The target was the polymerase nucleotidyl transferase domain-containing protein from Candidatus Berkelbacteria.

Target sequence: MVFKEKLNSREVREVGEAYKQALKKYGIKVEKLILFGSYARKNELPWSDVDFAVISSDFGKDNSFDELTQANIIANEISPMIEAHPATPQEFKNGDSPWLAEAKKYGKEIQFLK

Starting antibody Fv, numbered sequentially along each chain: VH: EVQLVESGGGLVQPGGSLRLSCAASGFTISDAVMSWVRQAPGKGLEWVSVIYLEDDIDYADSVKGRFTISRHNSKNTLYLQMNSLRAEDTAVYYCARFSLNDRVWGQGTTVTVSS VL: DIVMTQSPSFLSASVGDRVTITCRASQGIKQFLAWYQQKPGKAPKLLIYAASFLQSGVPSRFSGSGSGTEFTLTISSLQPEDFATYYCQQGSYKSVWTFGQGTKLEIK

This is the structural model for those sequences.
């Protein structure tokens, strides 16, 4: 495992934009991409993951393991630092799991230029 | 069951035009990444064009400016408008839906460009 | 564009043989590579996605490996239905998708 440097805010945005483009290329409609975890709280360490909640109505229709696996395969090809967390808009609104609650409370939406 | 059925192929003279159609069933075409791939007689597969989510479009250099990919959501149909056809455009044209872990292909429709 | 080069272009083998086909990308594509099988008069069939993931319904004798620029498809024990043409295809998000030139696998 190679030691990794922290990403600054611009680099996190660039990674998020690249990740959205990769998801789009494979037919995943990203309604929102929410940065959360230590990068959103600005207390990240060099080994911290870049946590993204991937909000899409395309999720919840298939086996959830396949959705998690797919999102993270695509994420890993952009950067090994990304950890992807798929959720539907309704799951995000409900916020019933610890990571969904954190994404709602501290999350920062990555805005995409169209 | 997901199905793709191509139509509109035929014999056409160089400089002519054709419109290929791909009727989709079992899914909503506007929710998918859709592509045209062609195969010349005895040759390999060649990607032609793709329409992504939010209607971003890419073309192969060999067809750019001559071919137009589009979709008609109420008919659940993908199109390829082919203009200024050349002999090297002769191929079986496949319609395909792409995702990371799935590829659905139609049966193909044959386009022959000959004087 | 990213050029995909397959090796070999033709392969003759017997039922039961272990067969390996390679694909080289002109630039790094990480693991965004698929393998297809095509039989005459038929559309291609997806075998392997993301370099090493077996598609549902594909026999376990098929496997894929590699990353970056070099990739392999392996058939561990060749069956009569495996005689076909095989294509690799890169799907890097930074590039238009391209196919290798194909490998025709024939019965010896």
């Amino acid at each position: 495992m190679v030691f990794k440097e922290k990403l600054n805010s611009r680099e996190v945005r660039e990674v998020g934009e690249a990740y959205k483009q990769a998801l789009k290329k494979y037919g995943i409609k990203v309604e929102k991409l929410i940065l959360f975890g230590s990068y959103a709280r600005k207390n990240e360490l060099p080994w911290s993951d870049v946590d993204f909640a991937v909000i899409s109505s395309d999720f919840g229709k298939d086996n959830s393991f396949d959705e998690l696996t797919q999102a993270n395969i695509i994420a890993n090809e952009i950067s090994p630092m990304i950890e992807a967390h798929p959720a539907t808009p309704q799951e995000f609104k409900n916020g019933d799991s610890p990571w969904l609650a954190e994404a709602k409370k501290y999350g920062k939406e990555i805005q995409f230029l169209k | 069951e997901v199905q793709l059925v191509e139509s509109g192929g035929g014999l056409v003279q160089p400089g002519g035009s054709l419109r290929l159609s791909c009727a989709a069933s079992g899914f909503t075409i506007s929710d998918a990444v859709m592509s045209w791939v062609r195969q010349a007689p005895g040759k390999g597969l060649e990607w032609v064009s793709v329409i992504y989510l939010e209607d971003d479009i890419d073309y192969a250099d060999s067809v750019k400016g001559r071919f137009t990919i589009s979709r008609h959501n109420s008919k659940n149909t993908l199109y390829l408008q082919m203009n200024s056809l050349r002999a090297e455009d002769t191929a079986v044209y496949y319609c395909a839906r792409f995702s990371l872990n799935d590829r659905v292909w139609g049966q193909g429709t044959t386009v022959t460009v000959s004087s | 564009d990213i050029v995909m080069t397959q090796s070999p272009s033709f392969l003759s083998a017997s039922v039961g043989d272990r067969v390996t086909i390679t694909c080289r990308a002109s630039q790094g594509i990480k693991q965004f590579l698929a393998w297809y099988q095509q039989k005459p008069g038929k559309a291609p069939k997806l075998l392997i996605y993301a370099a090493s993931f077996l598609q549902s319904g594909v026999p376990s004798r098929f496997s894929g490996s590699g990353s970056g620029t070099e990739f392999t498809l392996t058939i561990s024990s060749l069956q009569p239905e495996d005689f076909a043409t095989y294509y690799c295809q890169q799907g890097s998000y930074k590039s238009v998708w391209t196919f290798g030139q194909g490998t025709k696998l024939e019965i010896k």

All structures and binding effects here were computed, and experiments would be needed to confirm them.

The first variant tried was VL K30R, and predicted binding dropped. In CDR-L1, lysine had packed against the target's E77 and donated a hydrogen bond to its backbone. Arginine kept the packing but lost the bond. Both side chains are positive, so the difference probably lay in how well the tip fitted. The starting design remained the current lead.

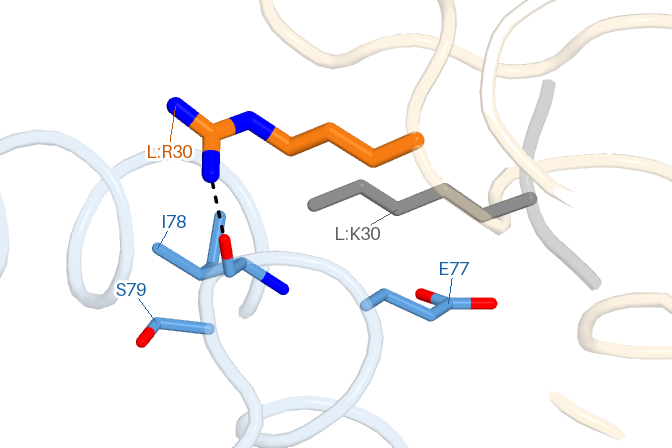
VL K30R near the target's E77, I78 and S79, with the old side chain in gray, the new one in orange and target residues in blue. Only one of the repeated predictions is pictured each time, with dashes for its possible hydrogen bonds; the text counts only contacts that most of the models share.

Following VH S99K, the binder was expected to hold the target about as tightly as the current lead. This CDR-H3 position only grazed the target's Y26, whether it held serine or lysine. Elsewhere, VL A50 gained packing on the target's I73 and VL F53 on its T69, without an overall benefit. The longer side chain found no partner of its own, and the change was not kept.

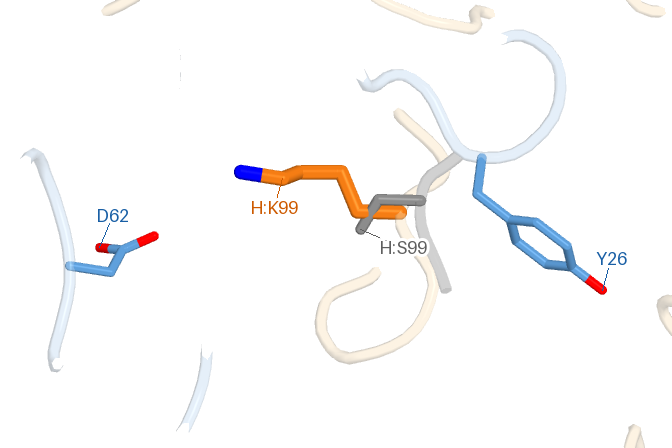
VH S99K with the target's Y26 and D62.

Introducing VH Y52W lowered the predicted affinity. Both rings packed on the target's K25 from CDR-H2, as aromatic side chains often do along a lysine's hydrocarbon stem. The variant also added packing from VL A50, F53 and Y93 onto the target's I73, T69 and K25, respectively. The contacts therefore did not explain the decline, and tyrosine stayed.

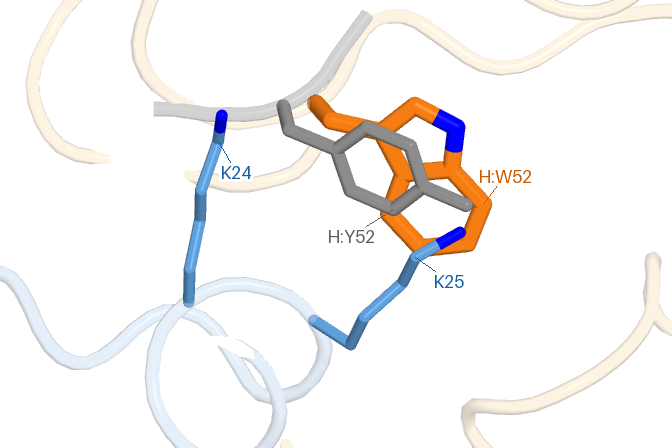
VH Y52W beside the target's K24 and K25.

Modelled binding deteriorated sharply after VH V33F. The CDR-H1 valine had sat just at the edge of contact with the target's K24, K25, Y26 and G27, where a helix runs into a loop. With phenylalanine, the complex could not be placed reliably, so its contacts were unknown. The gap may have been too shallow for a rigid ring, and the change was dropped.

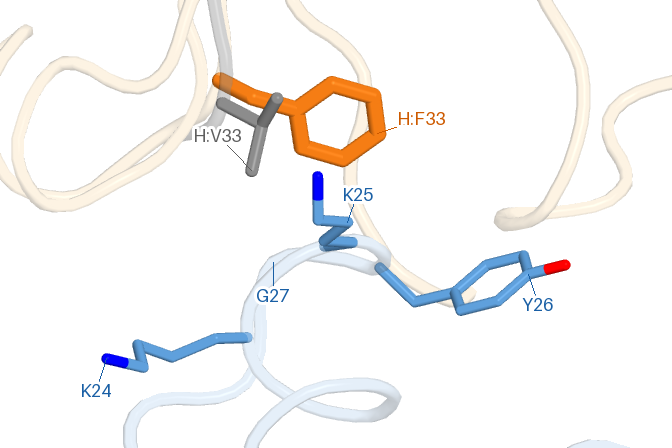
VH V33F with the target's K24, K25, Y26 and G27.

VH E54W rendered the binder far less potent at binding, according to the prediction. Glutamate in CDR-H2 had formed salt bridges with the target's K20 and K114, and the tryptophan variant had no dependable binding arrangement. Putting a bulky, neutral ring in place of the acid plausibly removed an attraction that helped orient the loop on this lysine-rich surface. Glutamate was retained.

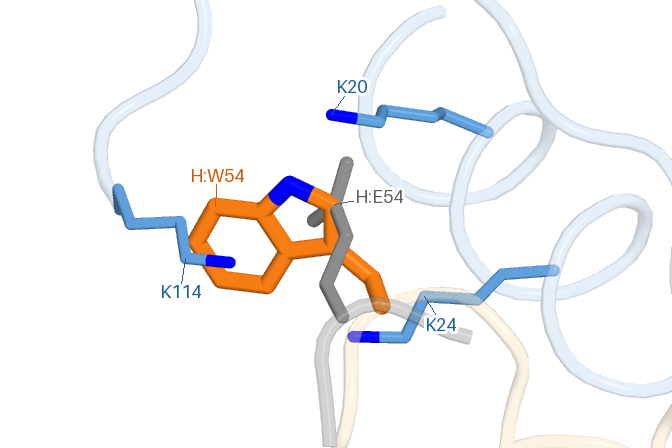
VH E54W, overlaid on the earlier design's pose, with the target's K20, K24 and K114.

Carrying VH F98N, the binder was predicted to bind worse than the current lead. Old and new side chains alike only brushed the target's Y26 from CDR-H3, while VH V33 picked up packing on the target's G27. No lost contact accounted for the result. A small polar residue may have given the loop less support than a hydrophobic one, and phenylalanine stayed.

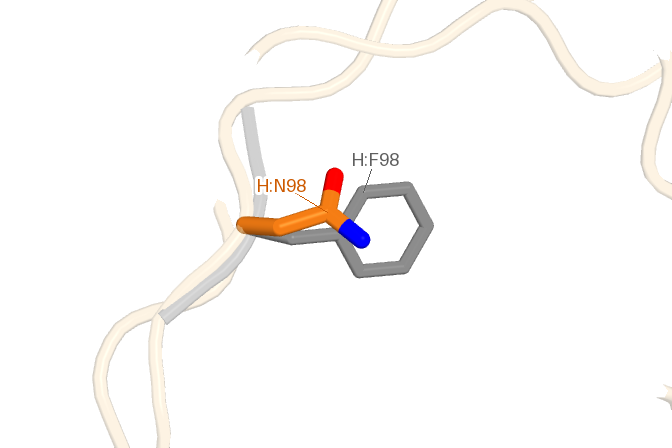
VH F98N, with no target residue close enough to be drawn.

When VL F32K was tried, computed binding fell. The CDR-L1 phenylalanine had packed on the target's Y26 and E77, but lysine kept only E77 and formed no salt bridge with it. VL K30 also lost its packing on E77, and the backbone of VL G91 lost its hydrogen bond to Y26, although VH E54 gained packing on the target's K24. The site appeared to value a nonpolar surface against Y26 over a positive charge near E77. The change was discarded.

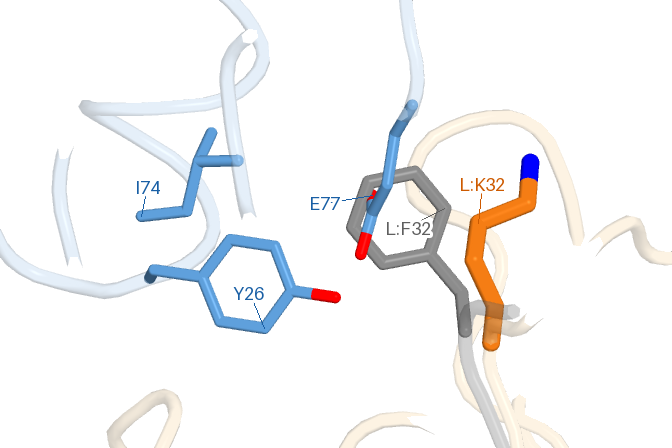
VL F32K among the target's Y26, I74 and E77.

Following VH D56Y, the binder was expected to bind much less tightly. The CDR-H2 aspartate had made a salt bridge with the target's K24, which tyrosine could not replace, and the modelled placement of the variant was too uncertain to interpret. Together with VH E54W, this suggested that acids suited this loop better than large aromatics. The starting design was still the current lead.

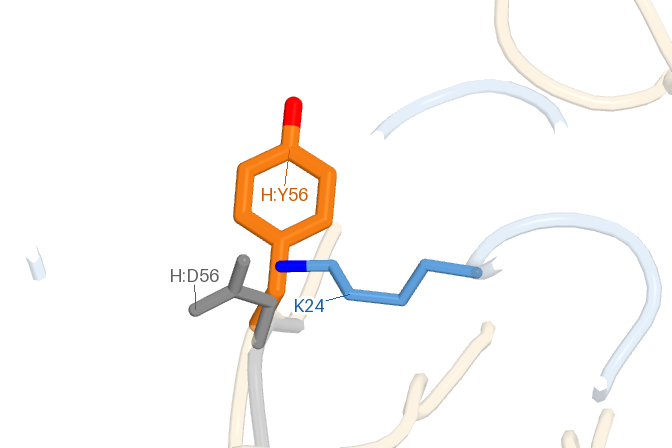
VH D56Y, overlaid on the earlier design's pose, with the target's K24.

Introducing VL G91I raised the predicted affinity. Glycine in CDR-L3 had offered the target's Y26 only a backbone hydrogen bond, whereas isoleucine kept that bond and also packed against the tyrosine. VH E54 gained packing on the target's K24, VL A50 on its I73 and VL F53 on its T69, while VL K30 lost packing on its E77. Those gains had also appeared in variants that did not improve, so filling the space beside Y26 was the likelier explanation. This variant became the current lead.

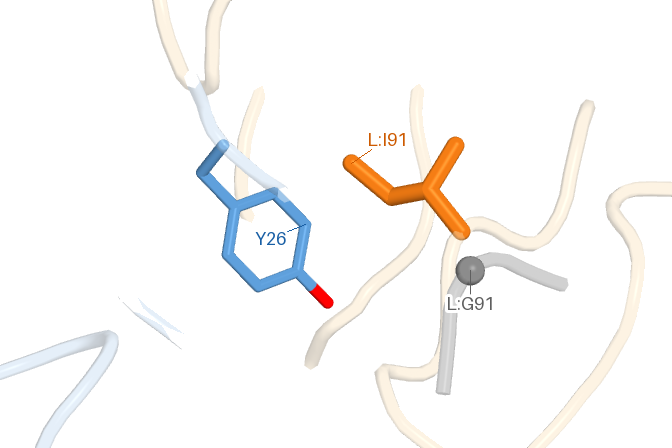
VL G91I beside the target's Y26.

Computed binding remained comparable after VL K94T. Neither lysine nor threonine at this CDR-L3 position did more than skim the target's K25 and E77. Nearby, VL S92 lost a hydrogen bond to E77 at no evident cost. The lysine's charge seemed to contribute little, and the change was not carried forward.

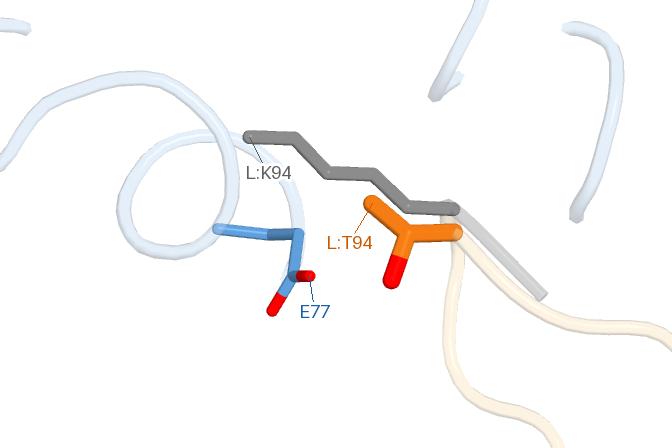
VL K94T near the target's E77.

VL I91R made the binder far less potent at binding in the model. Like isoleucine, arginine packed on the target's Y26 and kept the backbone hydrogen bond to it, and it added a bond to the backbone of the target's K25. The losses came around it: VL Q31 no longer packed on the target's I73, and VL Y93 lost both its packing on the target's Q21 and its backbone bond to Y26. A long, charged side chain probably crowded this spot and displaced its neighbours. Isoleucine stayed.

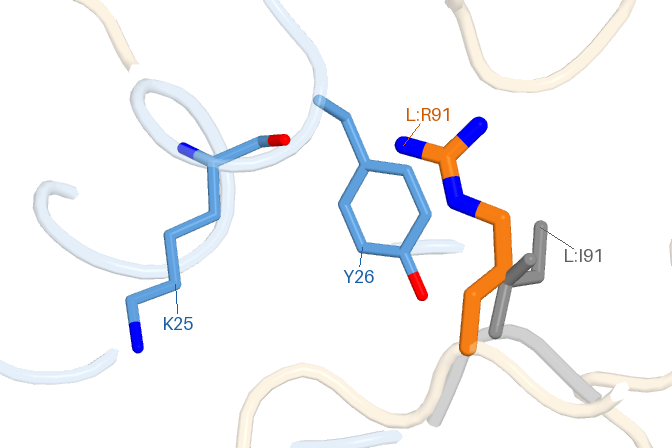
VL I91R with the target's K25 and Y26.

Carrying VL S92T, the binder was predicted to bind much like the current lead. The CDR-L3 serine had hydrogen-bonded to the target's E77 and, through its own backbone, to the target's K25. Threonine lost these bonds and lay only loosely against K25, Y26 and E77. The bonds may have been worth little because water could satisfy the same groups. The change was not adopted.

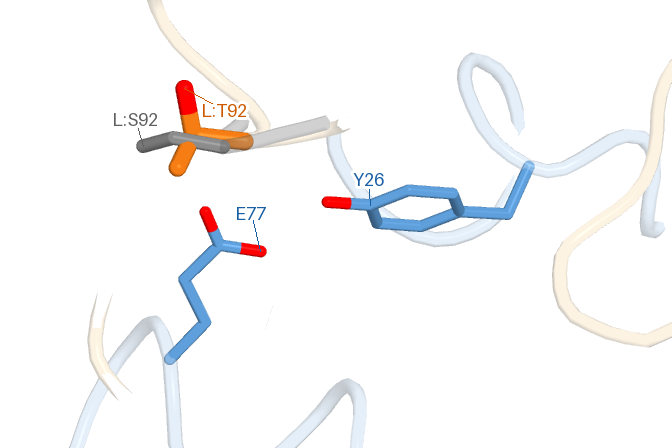
VL S92T with the target's Y26 and E77.

With VL F32M, binding to the target rose, per the model. In the current lead, phenylalanine packed on the target's Y26, I73 and E77, and methionine reached the same residues, while VL I91 ceased to pack on Y26. The contacts alone did not explain the gain. Methionine is flexible and, unlike the lysine tried earlier, nonpolar to its tip, so it may have settled more comfortably between the target's helices. The variant, carrying VL G91I+F32M, became the current lead.

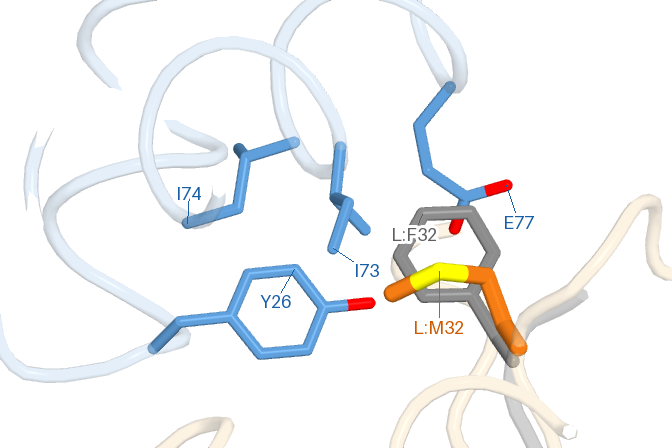
VL F32M among the target's Y26, I73, I74 and E77.

Following VH L100F, the binder was expected to bind about as tightly as the current lead. Leucine in CDR-H3 packed on the target's Q70, I73 and I74. Phenylalanine did the same, and added both packing and a backbone-to-backbone hydrogen bond with the target's Y26. VL I91 regained packing on Y26, but VL A50 lost it on I73. Leucine apparently covered this largely hydrophobic patch well enough already, and it was retained.

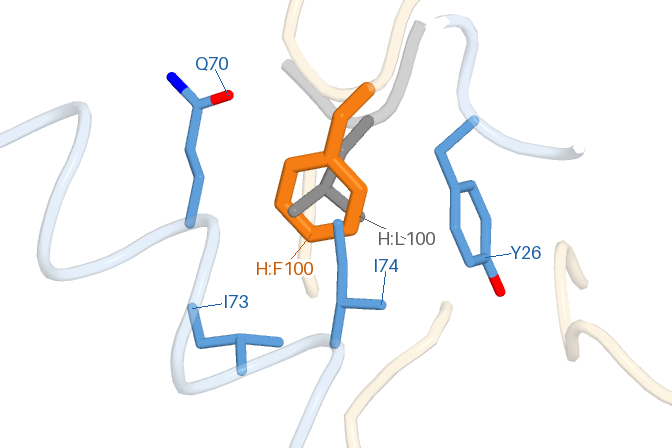
VH L100F with the target's Y26, Q70, I73 and I74.

Introducing VH F98L left the predicted affinity about the same. Phenylalanine packed on the target's Y26 in the current lead, whereas leucine scarcely reached it, and VH D31 lost a salt bridge with the target's K29. Since asparagine had fared worse here in the starting design, hydrophobic bulk may have mattered more than the ring's contact with Y26. The change was not kept.

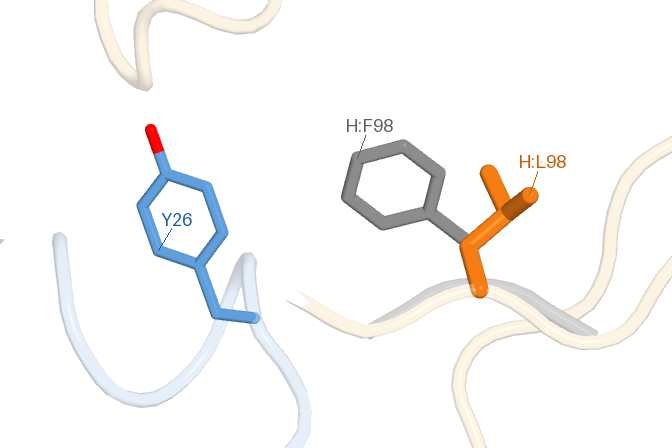
VH F98L near the target's Y26.

Modelled binding was comparable after VH L100Y. Tyrosine preserved leucine's packing on the target's Q70, I73 and I74, and its backbone formed a hydrogen bond with the backbone of the target's Y26. VL I91 again recovered packing on Y26, while VL M32 and VL A50 lost theirs on I73. As with phenylalanine, the ring seemed to redistribute contacts without improving the overall fit, so leucine stayed.

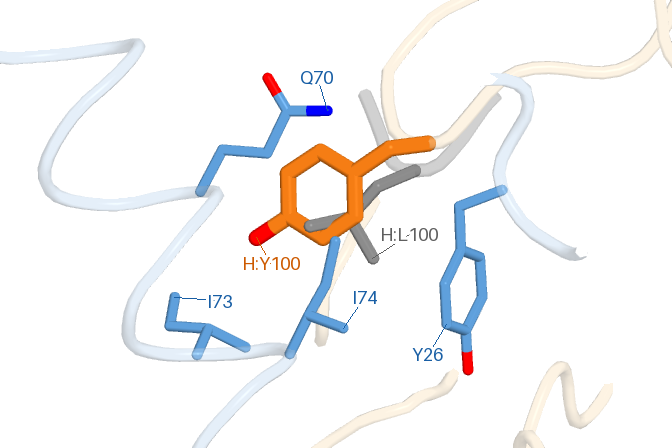
VH L100Y with the target's Y26, Q70, I73 and I74.

VL I91N rendered the binder neither more nor less potent at binding, as predicted. Both residues made the backbone hydrogen bond to the target's Y26, and the variant lost the packing of VH F98 on that tyrosine. Isoleucine had already stopped packing on Y26 once VL M32 was present, which may explain why a polar replacement cost so little. Across glycine, isoleucine, arginine and asparagine, the position appeared to suit a medium-sized, uncharged side chain. The change was not adopted.

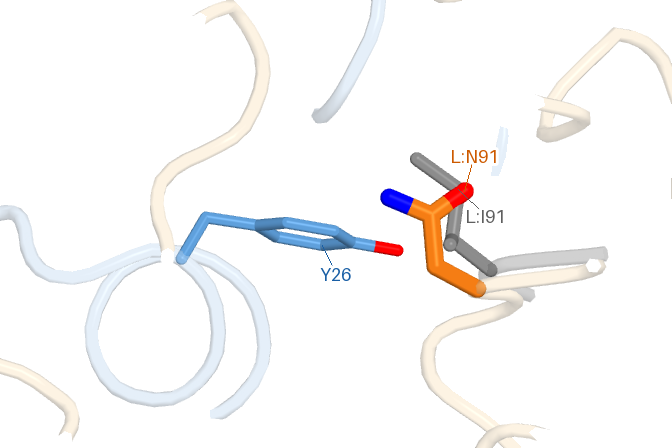
VL I91N beside the target's Y26.

The best design overall carried VL G91I+F32M. It was predicted to bind far better than the starting design, and its interface was modelled with confidence.

Final sequence: VH: EVQLVESGGGLVQPGGSLRLSCAASGFTISDAVMSWVRQAPGKGLEWVSVIYLEDDIDYADSVKGRFTISRHNSKNTLYLQMNSLRAEDTAVYYCARFSLNDRVWGQGTTVTVSS VL: DIVMTQSPSFLSASVGDRVTITCRASQGIKQMLAWYQQKPGKAPKLLIYAASFLQSGVPSRFSGSGSGTEFTLTISSLQPEDFATYYCQQISYKSVWTFGQGTKLEIK

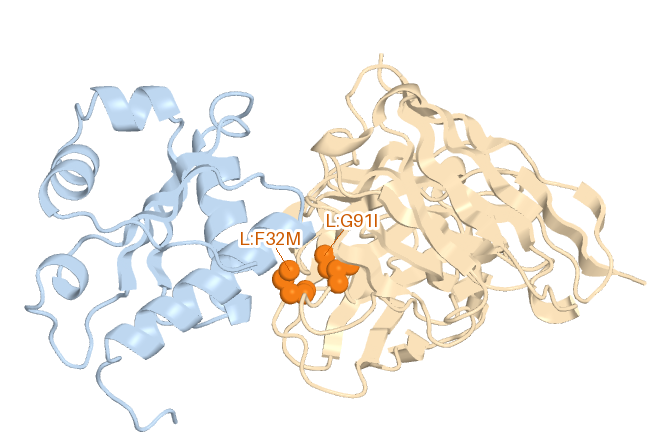
The whole final complex, with the target in pale blue, the binder in pale orange and the changed side chains, VL G91I+F32M, as orange spheres.

The predictions favored a binder that enclosed the target's Y26 and covered the neighbouring helix face at I73, I74 and E77. In the final model, VL M32, Y93 and W97 and VH F98 packed on Y26, while the backbones of VL I91 and Y93 hydrogen-bonded to it. VL Q31, A50 and F53 helped cover I73. VL position 32 did best with flexible, nonpolar methionine, and VL position 91 with a medium-sized, uncharged residue. VH position 98 appeared to need hydrophobic bulk, and VH position 100 accepted leucine, phenylalanine or tyrosine about equally.

Along the target's lysine-rich edge, the predictions favored keeping the acids at VH E54 and D56, with VH Y52 lying against K25 and VH L53 against K24 and the G27 to K29 loop. The final salt bridges ran from VH E54 to the target's K24 and from VH D31 to its K29. VH position 99 and VL positions 92 and 94 tolerated the changes tried but gained nothing from them. The changes to avoid were large aromatics at VH 33, 54 and 56, tryptophan at VH 52, asparagine at VH 98, arginine at VL 30, and positive charges next to the target's Y26 at VL 32 and 91.